# Designing a minibinder for a carboxymuconolactone decarboxylase-like protein

How can a small helical protein cover a surface where greasy side chains lie beside charged ones? Burying nonpolar atoms is usually favorable, but taking water away from a charge is costly unless a partner replaces it. That is the problem at this site on our target, a carboxymuconolactone decarboxylase-like domain-containing protein from Gammaproteobacteria.

Target sequence: MNYFKRIAYTFIFIFAYNMAYAGTPPKIGDPLKWPAQCDHVRFSHEDLRLDRFPDLNPQIANAAQKDAIKKISSGPRGCIFGPFSVLLRSPELLNRVQMLGEHVRFTSGLPKPIREFAILVVGREAQSPYEWYIHEPIALRSGITRKTVDALAAQRKPISMTPDEAIVYQFVTELHNTHMVQETTYNAIKKRFGQSGAVELTALDGYFMLLGLELNMARTPIPEDVKLPFNYPWKS

Starting 75-residue binder: MEEEVKDFLREIKKSGRKITAKDFVDFMEEKGEKNSIASGFHLMYKLDRNIDEEEESEELKAFLDFLNDFFSKLI

Backbone model:
Amino acid sequence: MNYFKRIAYTFIFIFAYNMAYAGTPPKIGDPLKWPAQCDHVRFSHEDLRLDRFPDLNPQIANAAQKDAIKKISSGPRGCIFGPFSVLLRSPELLNRVQMLGEHVRFTSGLPKPIREFAILVVGREAQSPYEWYIHEPIALRSGITRKTVDALAAQRKPISMTPDEAIVYQFVTELHNTHMVQETTYNAIKKRFGQSGAVELTALDGYFMLLGLELNMARTPIPEDVKLPFNYPWKS
Amino acid sequence: MEEEVKDFLREIKKSGRKITAKDFVDFMEEKGEKNSIASGFHLMYKLDRNIDEEEESEELKAFLDFLNDFFSKLI
Repeated sequence: MNYFKRIAYTFIFIFAYNMAYAGTPPKIGDPLKWPAQCDHVRFSHEDLRLDRFPDLNPQIANAAQKDAIKKISSGPRGCIFGPFSVLLRSPELLNRVQMLGEHVRFTSGLPKPIREFAILVVGREAQSPYEWYIHEPIALRSGITRKTVDALAAQRKPISMTPDEAIVYQFVTELHNTHMVQETTYNAIKKRFGQSGAVELTALDGYFMLLGLELNMARTPIPEDVKLPFNYPWKS
Repeated sequence: MEEEVKDFLREIKKSGRKITAKDFVDFMEEKGEKNSIASGFHLMYKLDRNIDEEEESEELKAFLDFLNDFFSKLI
């Protein structure tokens, strides 16, 4: 790993830490302290038997798991959360998946509203309650309208998409429905976001599908008072 | 909207200052929350879903913008 990448990771972690603690001293449950603070960032089931992958006790984590926790916690996430708790059962996989995610989520050239829009399309396709619950409020605050979010939840084409949303919607839904991208759809993405943007958008789609399947397999919980606008495969 | 959230927003308004990470952490601890990240994200989720039922005040808008910025960088 070159010296530049080490410095970049250090700066990203320092910025996330400083934003969380601007003007405050550390307290009980400091969420950025490794790893004891992060053990409690997970929601719980009313029925614990439904949660196939409860939080691991860091005290009994093996050396590879401890190293993987340290790696993800030193990055921009600051913590192990959600699908990465599941992936911790395969620490080598966690290391590779979280680094891919770091790029497609945080250092991609795609605009944040477009990334969040695509994430909702993928999360609905995967029928992932966790991905939808997490990303719906983020998408709304990124400027995606409630009418658009509601249409995506119903797997209907939104009526009032921005031009960027429209070409991304077509691109991602063609990949899901036909496993290819038509020439006109590809050319629209290439013109707007370049070939790098086409690759980045495809990787984002695949990354969130991977995470959605992991979360569904694990039955990763969301709060009990959440009413999602769609059914999901393992609800009780 | 929860009464504790309304009280928090009124105190921030009286102070005339910007919401800080310390203010948020102290608020969540006062509510008795064991995990301020997960509980705070869920608070943001609930507030965003119920915003059509209440007029979005300047204080509420600022709080939601803070939460979104805070959680978007951590998740």

Every structure and binding outcome here comes from computational prediction, not measurement. Each variant is built from, and compared with, the best design so far. Edits always refer to the binder, and target residues are identified as such.

1. Ala38 in helix 3 rests against target Phe43, while Lys22 in helix 2 and Asn35 in a loop make no lasting target contact. Might combining p.Lys22Asn, p.Asn35Thr and p.Ala38Tyr weaken binding? Yes, poorer binding is expected, and the starting design stays. No reliable bound structure emerges. Tyrosine may be too bulky for alanine's place, but its effect cannot be separated from the other edits.

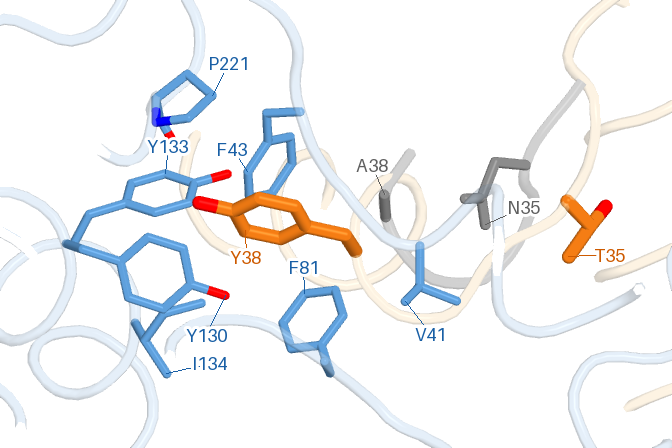
The p.Ala38Tyr and p.Asn35Thr edits are overlaid on the earlier pose, with old side chains gray, new ones orange and target residues, including Phe43 and Tyr133, blue. Here and below, any dashes link polar atoms that lie close in one sampled model; the discussion ignores those that don't recur across predictions.

2. Tyr45 in helix 3 touches target Tyr133, Pro137 and Val226. The terminal Ile75 meets target Phe81 and Ile134 and has a backbone hydrogen bond with target Arg105. Would you keep a variant with p.Tyr45Phe and p.Ile75Met, or drop it? Drop it; predicted binding suffers. Its placement is uncertain, so contacts cannot tell us whether the lost hydroxyl or the more flexible methionine is responsible.

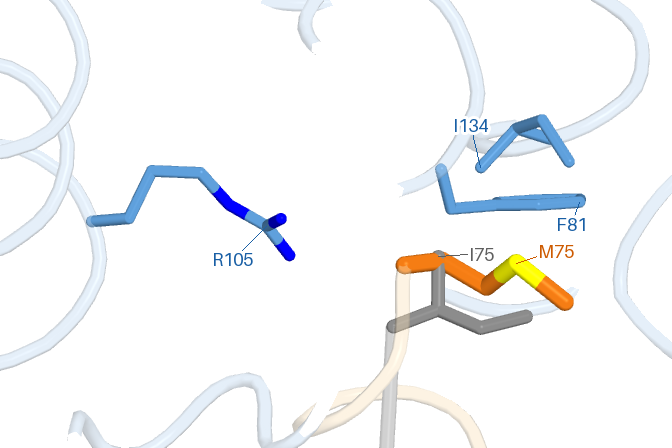
The p.Ile75Met edit is shown with target Phe81, Arg105 and Ile134.

3. Glu29 in helix 2 has no steady target partner, and Lys46 in helix 3 only grazes target Asp225. Would a variant with p.Glu29Tyr and p.Lys46Tyr bind better or worse than the best design so far? Far worse, by prediction, and it is set aside without a dependable pose. Trading charged, helix-friendly residues for aromatic rings might unsettle the binder, although the earlier contacts offer little explanation.

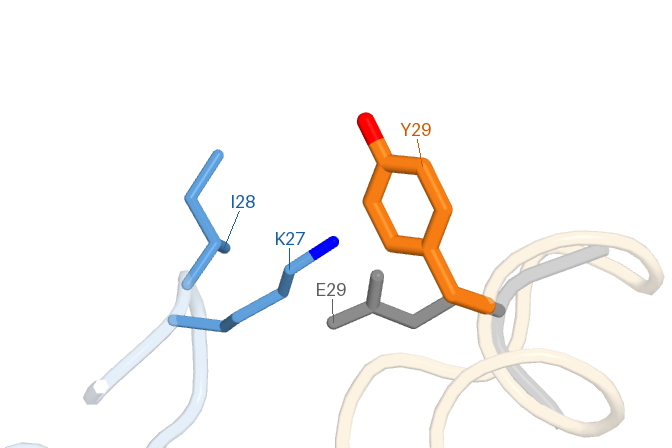
The p.Glu29Tyr edit is overlaid on the earlier pose with target Lys27 and Ile28.

4. Glu11 in helix 1 has no stable target contact, Met44 in helix 3 leans on target Pro137, and Leu74 in helix 4 brushes target Pro76 and Arg77. With p.Glu11Lys, p.Met44Phe and p.Leu74Phe, would you classify binding as increased, decreased or unchanged? Increased, in the prediction, and all three edits carry forward. The binder shifts: Phe44 and Asp48 both lie against target Pro137 and Arg141, and Phe74 meets target Arg77, while Lys11 finds no partner. Flat rings may suit the surfaces of proline and arginine, but no single edit can take the credit.

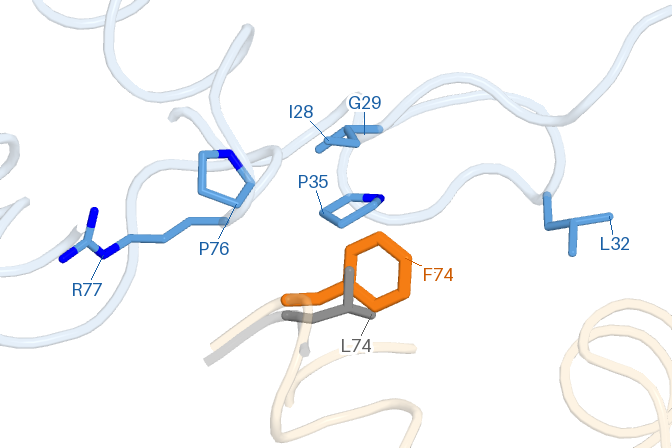
The p.Leu74Phe edit is shown with target residues including Pro76 and Arg77.

5. Phe41 in helix 3 sits against target Tyr133, Ile134 and Pro137. Does p.Phe41Ile enhance binding? No, it reduces predicted binding, so phenylalanine stays. In a shifted pose, Ile41 touches target Phe81 and Tyr133. Packing is lost between His42 and target Tyr133, Tyr45 and target Pro137, and Ile75 and target Phe81. The shorter, branched side chain probably cannot seat the helix as the broad ring does.

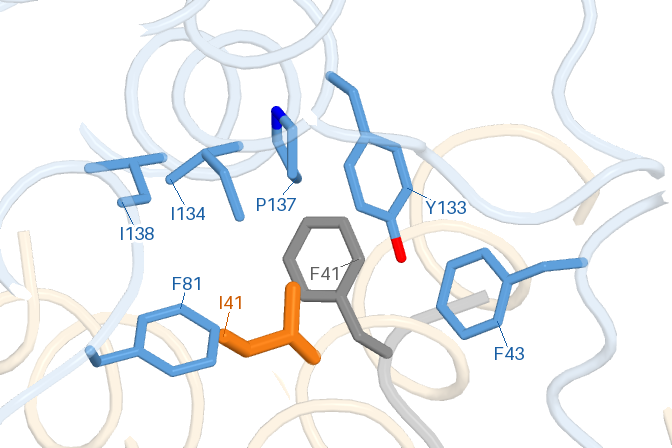
The p.Phe41Ile edit is shown with target residues including Phe81, Tyr133, Ile134 and Pro137.

6. Ala38 still offers its methyl group to target Phe43. Is p.Ala38Met deleterious to binding? No, it is predicted to be about neutral, and alanine is retained. The pose moves, leaving methionine skimming target Asp39, His40, Val41, Tyr130, Tyr133 and Ile134. Such glancing contacts apparently add little, so greater reach need not mean a better fit.

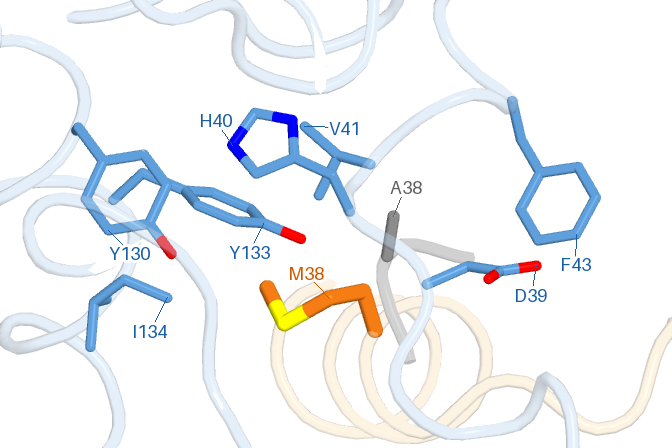
The p.Ala38Met edit is shown with target residues including Val41, Phe43 and Tyr130.

7. Ser15 in helix 1 and Glu29 lack steady target contacts, whereas Phe41 covers target Tyr133, Ile134 and Pro137. Might p.Ser15Glu, p.Glu29Lys and p.Phe41Leu together make binding poorer? Yes, much poorer binding is expected, and none is kept. The complex cannot be modelled with confidence. Losing the ring is a plausible cause, given the isoleucine result, though the charge changes may contribute.

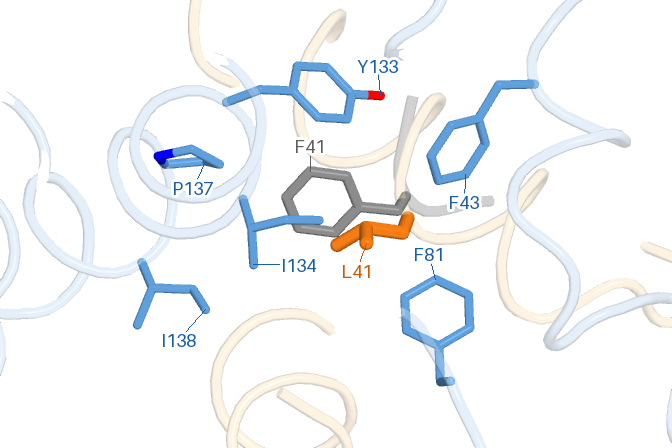
The p.Phe41Leu edit is shown with target residues including Tyr133, Ile134 and Pro137.

8. Phe44 lies over target Pro137 and Arg141, and Ile75 nestles against target Phe81 and Ile134. Would you keep or drop a variant with p.Phe44His and p.Ile75Leu? Drop it; computed binding suffers greatly, and no trustworthy pose remains. Histidine is smaller and more polar than phenylalanine, and leucine branches differently from isoleucine. Either change could spoil a nonpolar fit.

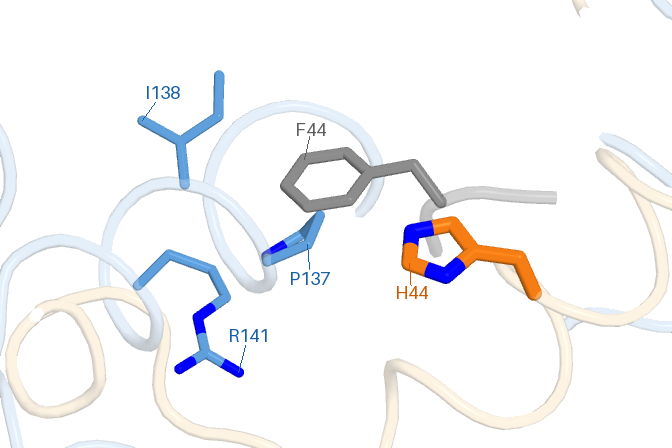
The p.Phe44His edit is overlaid on the earlier pose with target Pro137, Ile138 and Arg141.

9. Ser36 in helix 3 touches target Trp34, and Leu64 in helix 4 flanks target Arg141. Would p.Ser36Val with p.Leu64Glu give better or worse binding? Much worse, according to the prediction, so both are discarded. Glutamate near arginine sounds attractive, but there is no reliable structure to show them pairing. Leucine's nonpolar surface may be needed, or valine may disturb its helix.

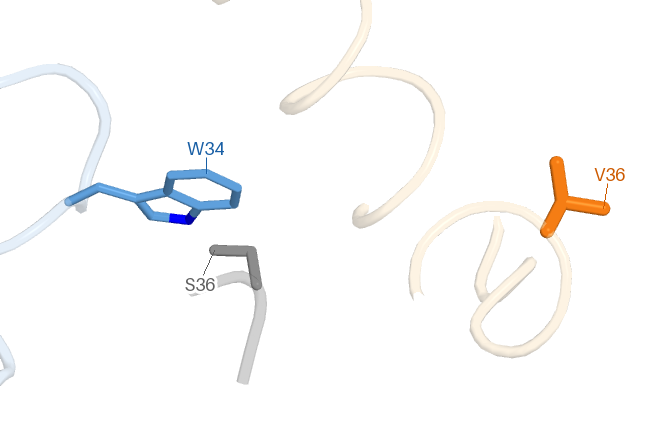
The p.Ser36Val edit is overlaid on the earlier pose with target Trp34.

10. Ser36 meets target Trp34, and Phe41 meets target Tyr133, Ile134 and Pro137. Further along helix 3, Arg49 forms a salt bridge with target Glu136 near the like charge of target Arg146. Does combining p.Ser36Phe, p.Phe41Tyr and p.Arg49Asn enhance binding? No, predicted binding falls sharply, and the variant is dropped. With its position unresolved, the added bulk, a hydroxyl in a greasy patch and the lost salt bridge all remain possible causes.

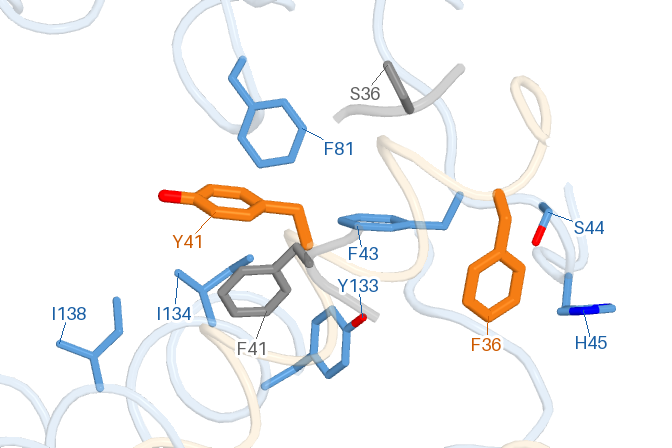
The p.Phe41Tyr and p.Ser36Phe edits are overlaid on the earlier pose with target residues including Phe43, Phe81 and Tyr133.

11. His42 in helix 3 hydrogen-bonds to target Tyr133 and Asp225 and presses against target Tyr133 and Pro223. Ile75 touches target Phe81 and Ile134. Is p.His42Trp with p.Ile75Tyr deleterious? Yes, modelled binding is weaker, and neither is adopted. After a shift, Trp42 contacts target Tyr133, Pro223, Asp225 and Val226 but lacks histidine's hydrogen bonds. Tyr75 reaches target Pro83, Tyr130, Glu131, Ile134, His135 and Leu215, with a backbone hydrogen bond to target Arg105, and Phe74 gains target Phe81. The wider packing may fail to repay the lost polar bonds, though either edit could be at fault.

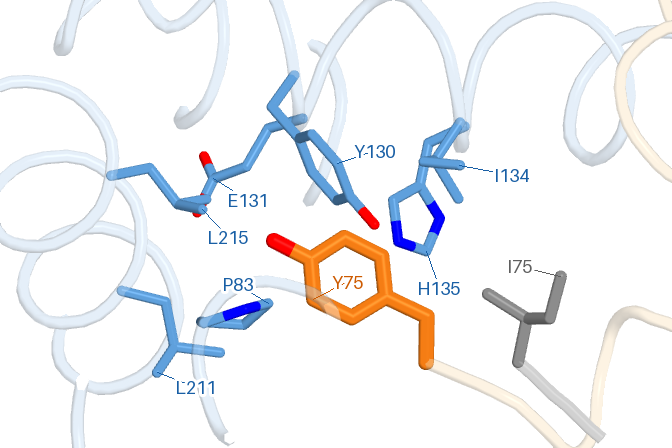
The p.Ile75Tyr edit is shown with target residues including Pro83, Tyr130, Ile134 and His135.

12. Tyr45 rests on target Tyr133, Pro137 and Val226, while Leu64 and Asn68 in helix 4 border target Arg141. Might p.Tyr45Val, p.Leu64His and p.Asn68Asp together weaken binding? Yes, a large loss is expected, and the best design so far stands. No convincing complex emerges. Valine probably cannot span tyrosine's patch, and the other edits may disrupt packing around the arginine.

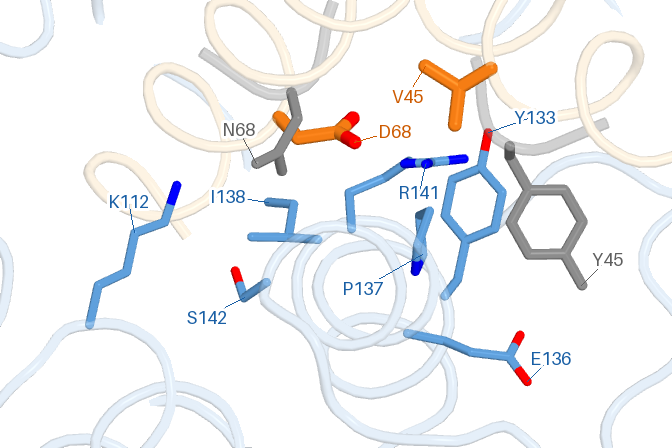
The p.Tyr45Val and p.Asn68Asp edits are overlaid on the earlier pose with target residues including Tyr133, Pro137 and Arg141.

13. Asp48 in helix 3 touches target Pro137 and Arg141, forming a salt bridge with the latter. Would you keep p.Asp48Met or drop it? Drop it; predicted binding suffers badly, and the binder can no longer be placed reliably. Methionine offers nonpolar surface but no charge, so this lone edit suggests that the salt bridge matters.

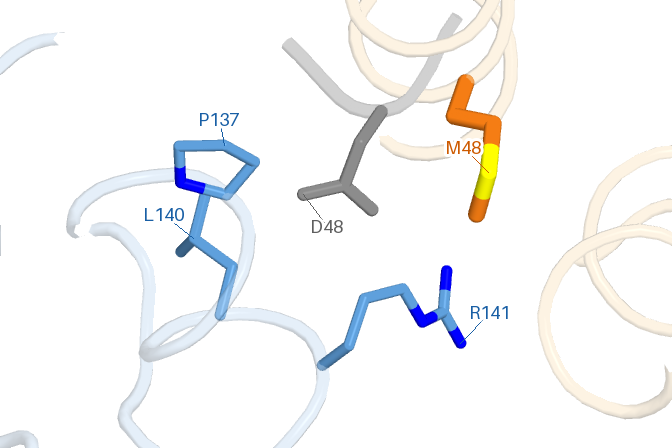
The p.Asp48Met edit is overlaid on the earlier pose with target Pro137, Leu140 and Arg141.

14. Asp48 thus remains beside target Pro137, paired with target Arg141. Would the p.Asp48Glu variant bind better or worse? Better, by prediction, and it becomes the best design so far. Glu48 preserves those contacts and also reaches target Leu140. As the pose adjusts, His42 gains target Val41, Phe44 gains target Ile138 and Asn68 hydrogen-bonds to target Ser142, while Ala38 loses target Phe43. Considering methionine too, extra length seems useful here provided the negative charge remains.

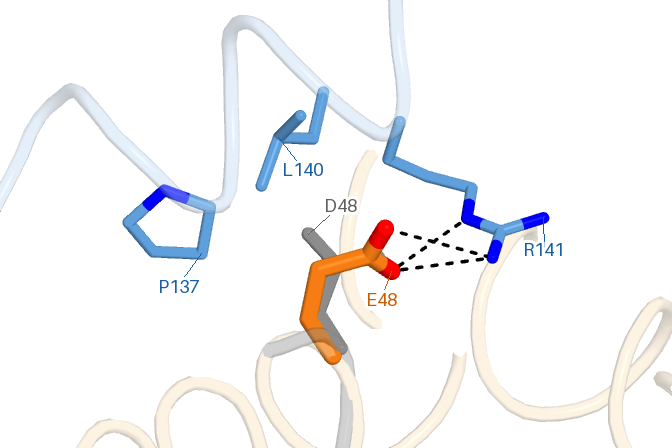
The p.Asp48Glu edit is shown with target Pro137, Leu140 and Arg141.

15. Ala38 now only brushes target Val41, and Glu56 in a loop forms a salt bridge with target Arg141. With p.Ala38Gly and p.Glu56Lys, is binding increased, decreased or unchanged? Predicted binding is increased, and both edits are kept. Gly38 grazes target Phe43, and Lys56 sits near target Arg141 and Arg146, where repulsion would be expected. However, the shifted pose lets Glu53 pair with target Arg141 and gives Arg49 a backbone hydrogen bond with target Arg146. His42 trades packing against target Val41 for target Asp225. This rearrangement may outweigh the repulsion, but neither edit is tested alone.

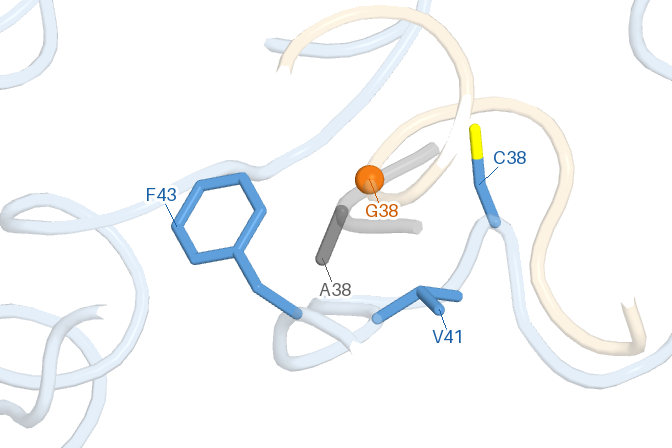
The p.Ala38Gly edit is shown with target Cys38, Val41 and Phe43.

The best design overall carries p.Glu11Lys, p.Ala38Gly, p.Met44Phe, p.Asp48Glu, p.Glu56Lys and p.Leu74Phe. It is predicted to bind far better than the start, with a confidently modelled interface.

Final sequence: MEEEVKDFLRKIKKSGRKITAKDFVDFMEEKGEKNSIGSGFHLFYKLERNIDEEEKSEELKAFLDFLNDFFSKFI

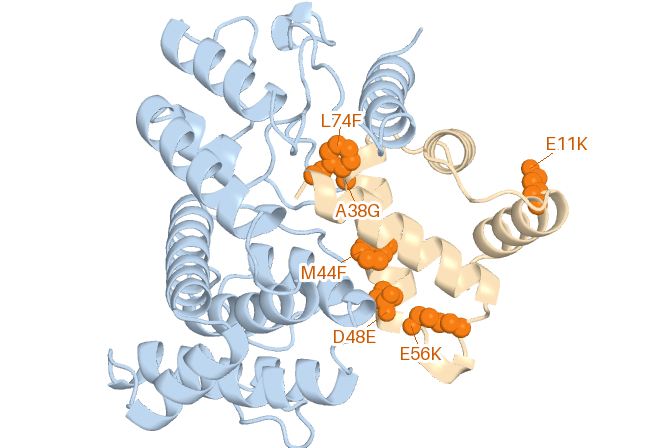
The final complex shows the target in pale blue and the binder in pale orange, with side chains that differ from the start as orange spheres.

What does this target want? The predictions favor an aromatic face on helix 3, with Phe41, Phe44 and Tyr45 covering the patch formed by target Tyr133, Ile134, Pro137 and Ile138. Of these, only Phe41 is supported by an isolated edit. His42 adds hydrogen bonds to target Tyr133 and Asp225, while nonpolar Ile37, Phe74 and Ile75 gather around target Phe81. A small residue suffices at binder position 38.

They also favor surrounding target Arg141 with both charge and packing. An acid at binder position 48, preferably glutamate, has the clearest support. Glu53 and Asp65 add salt bridges to that arginine, Leu64 and Asn68 flank it, and Arg49 pairs with nearby target Glu136. The predictions argue against replacing Phe41 with a branched aliphatic residue or removing the charge at position 48. More tentatively, since the edits come in groups, they discourage polar replacements for Phe44 and Leu64 and changes to His42, Tyr45 or Ile75.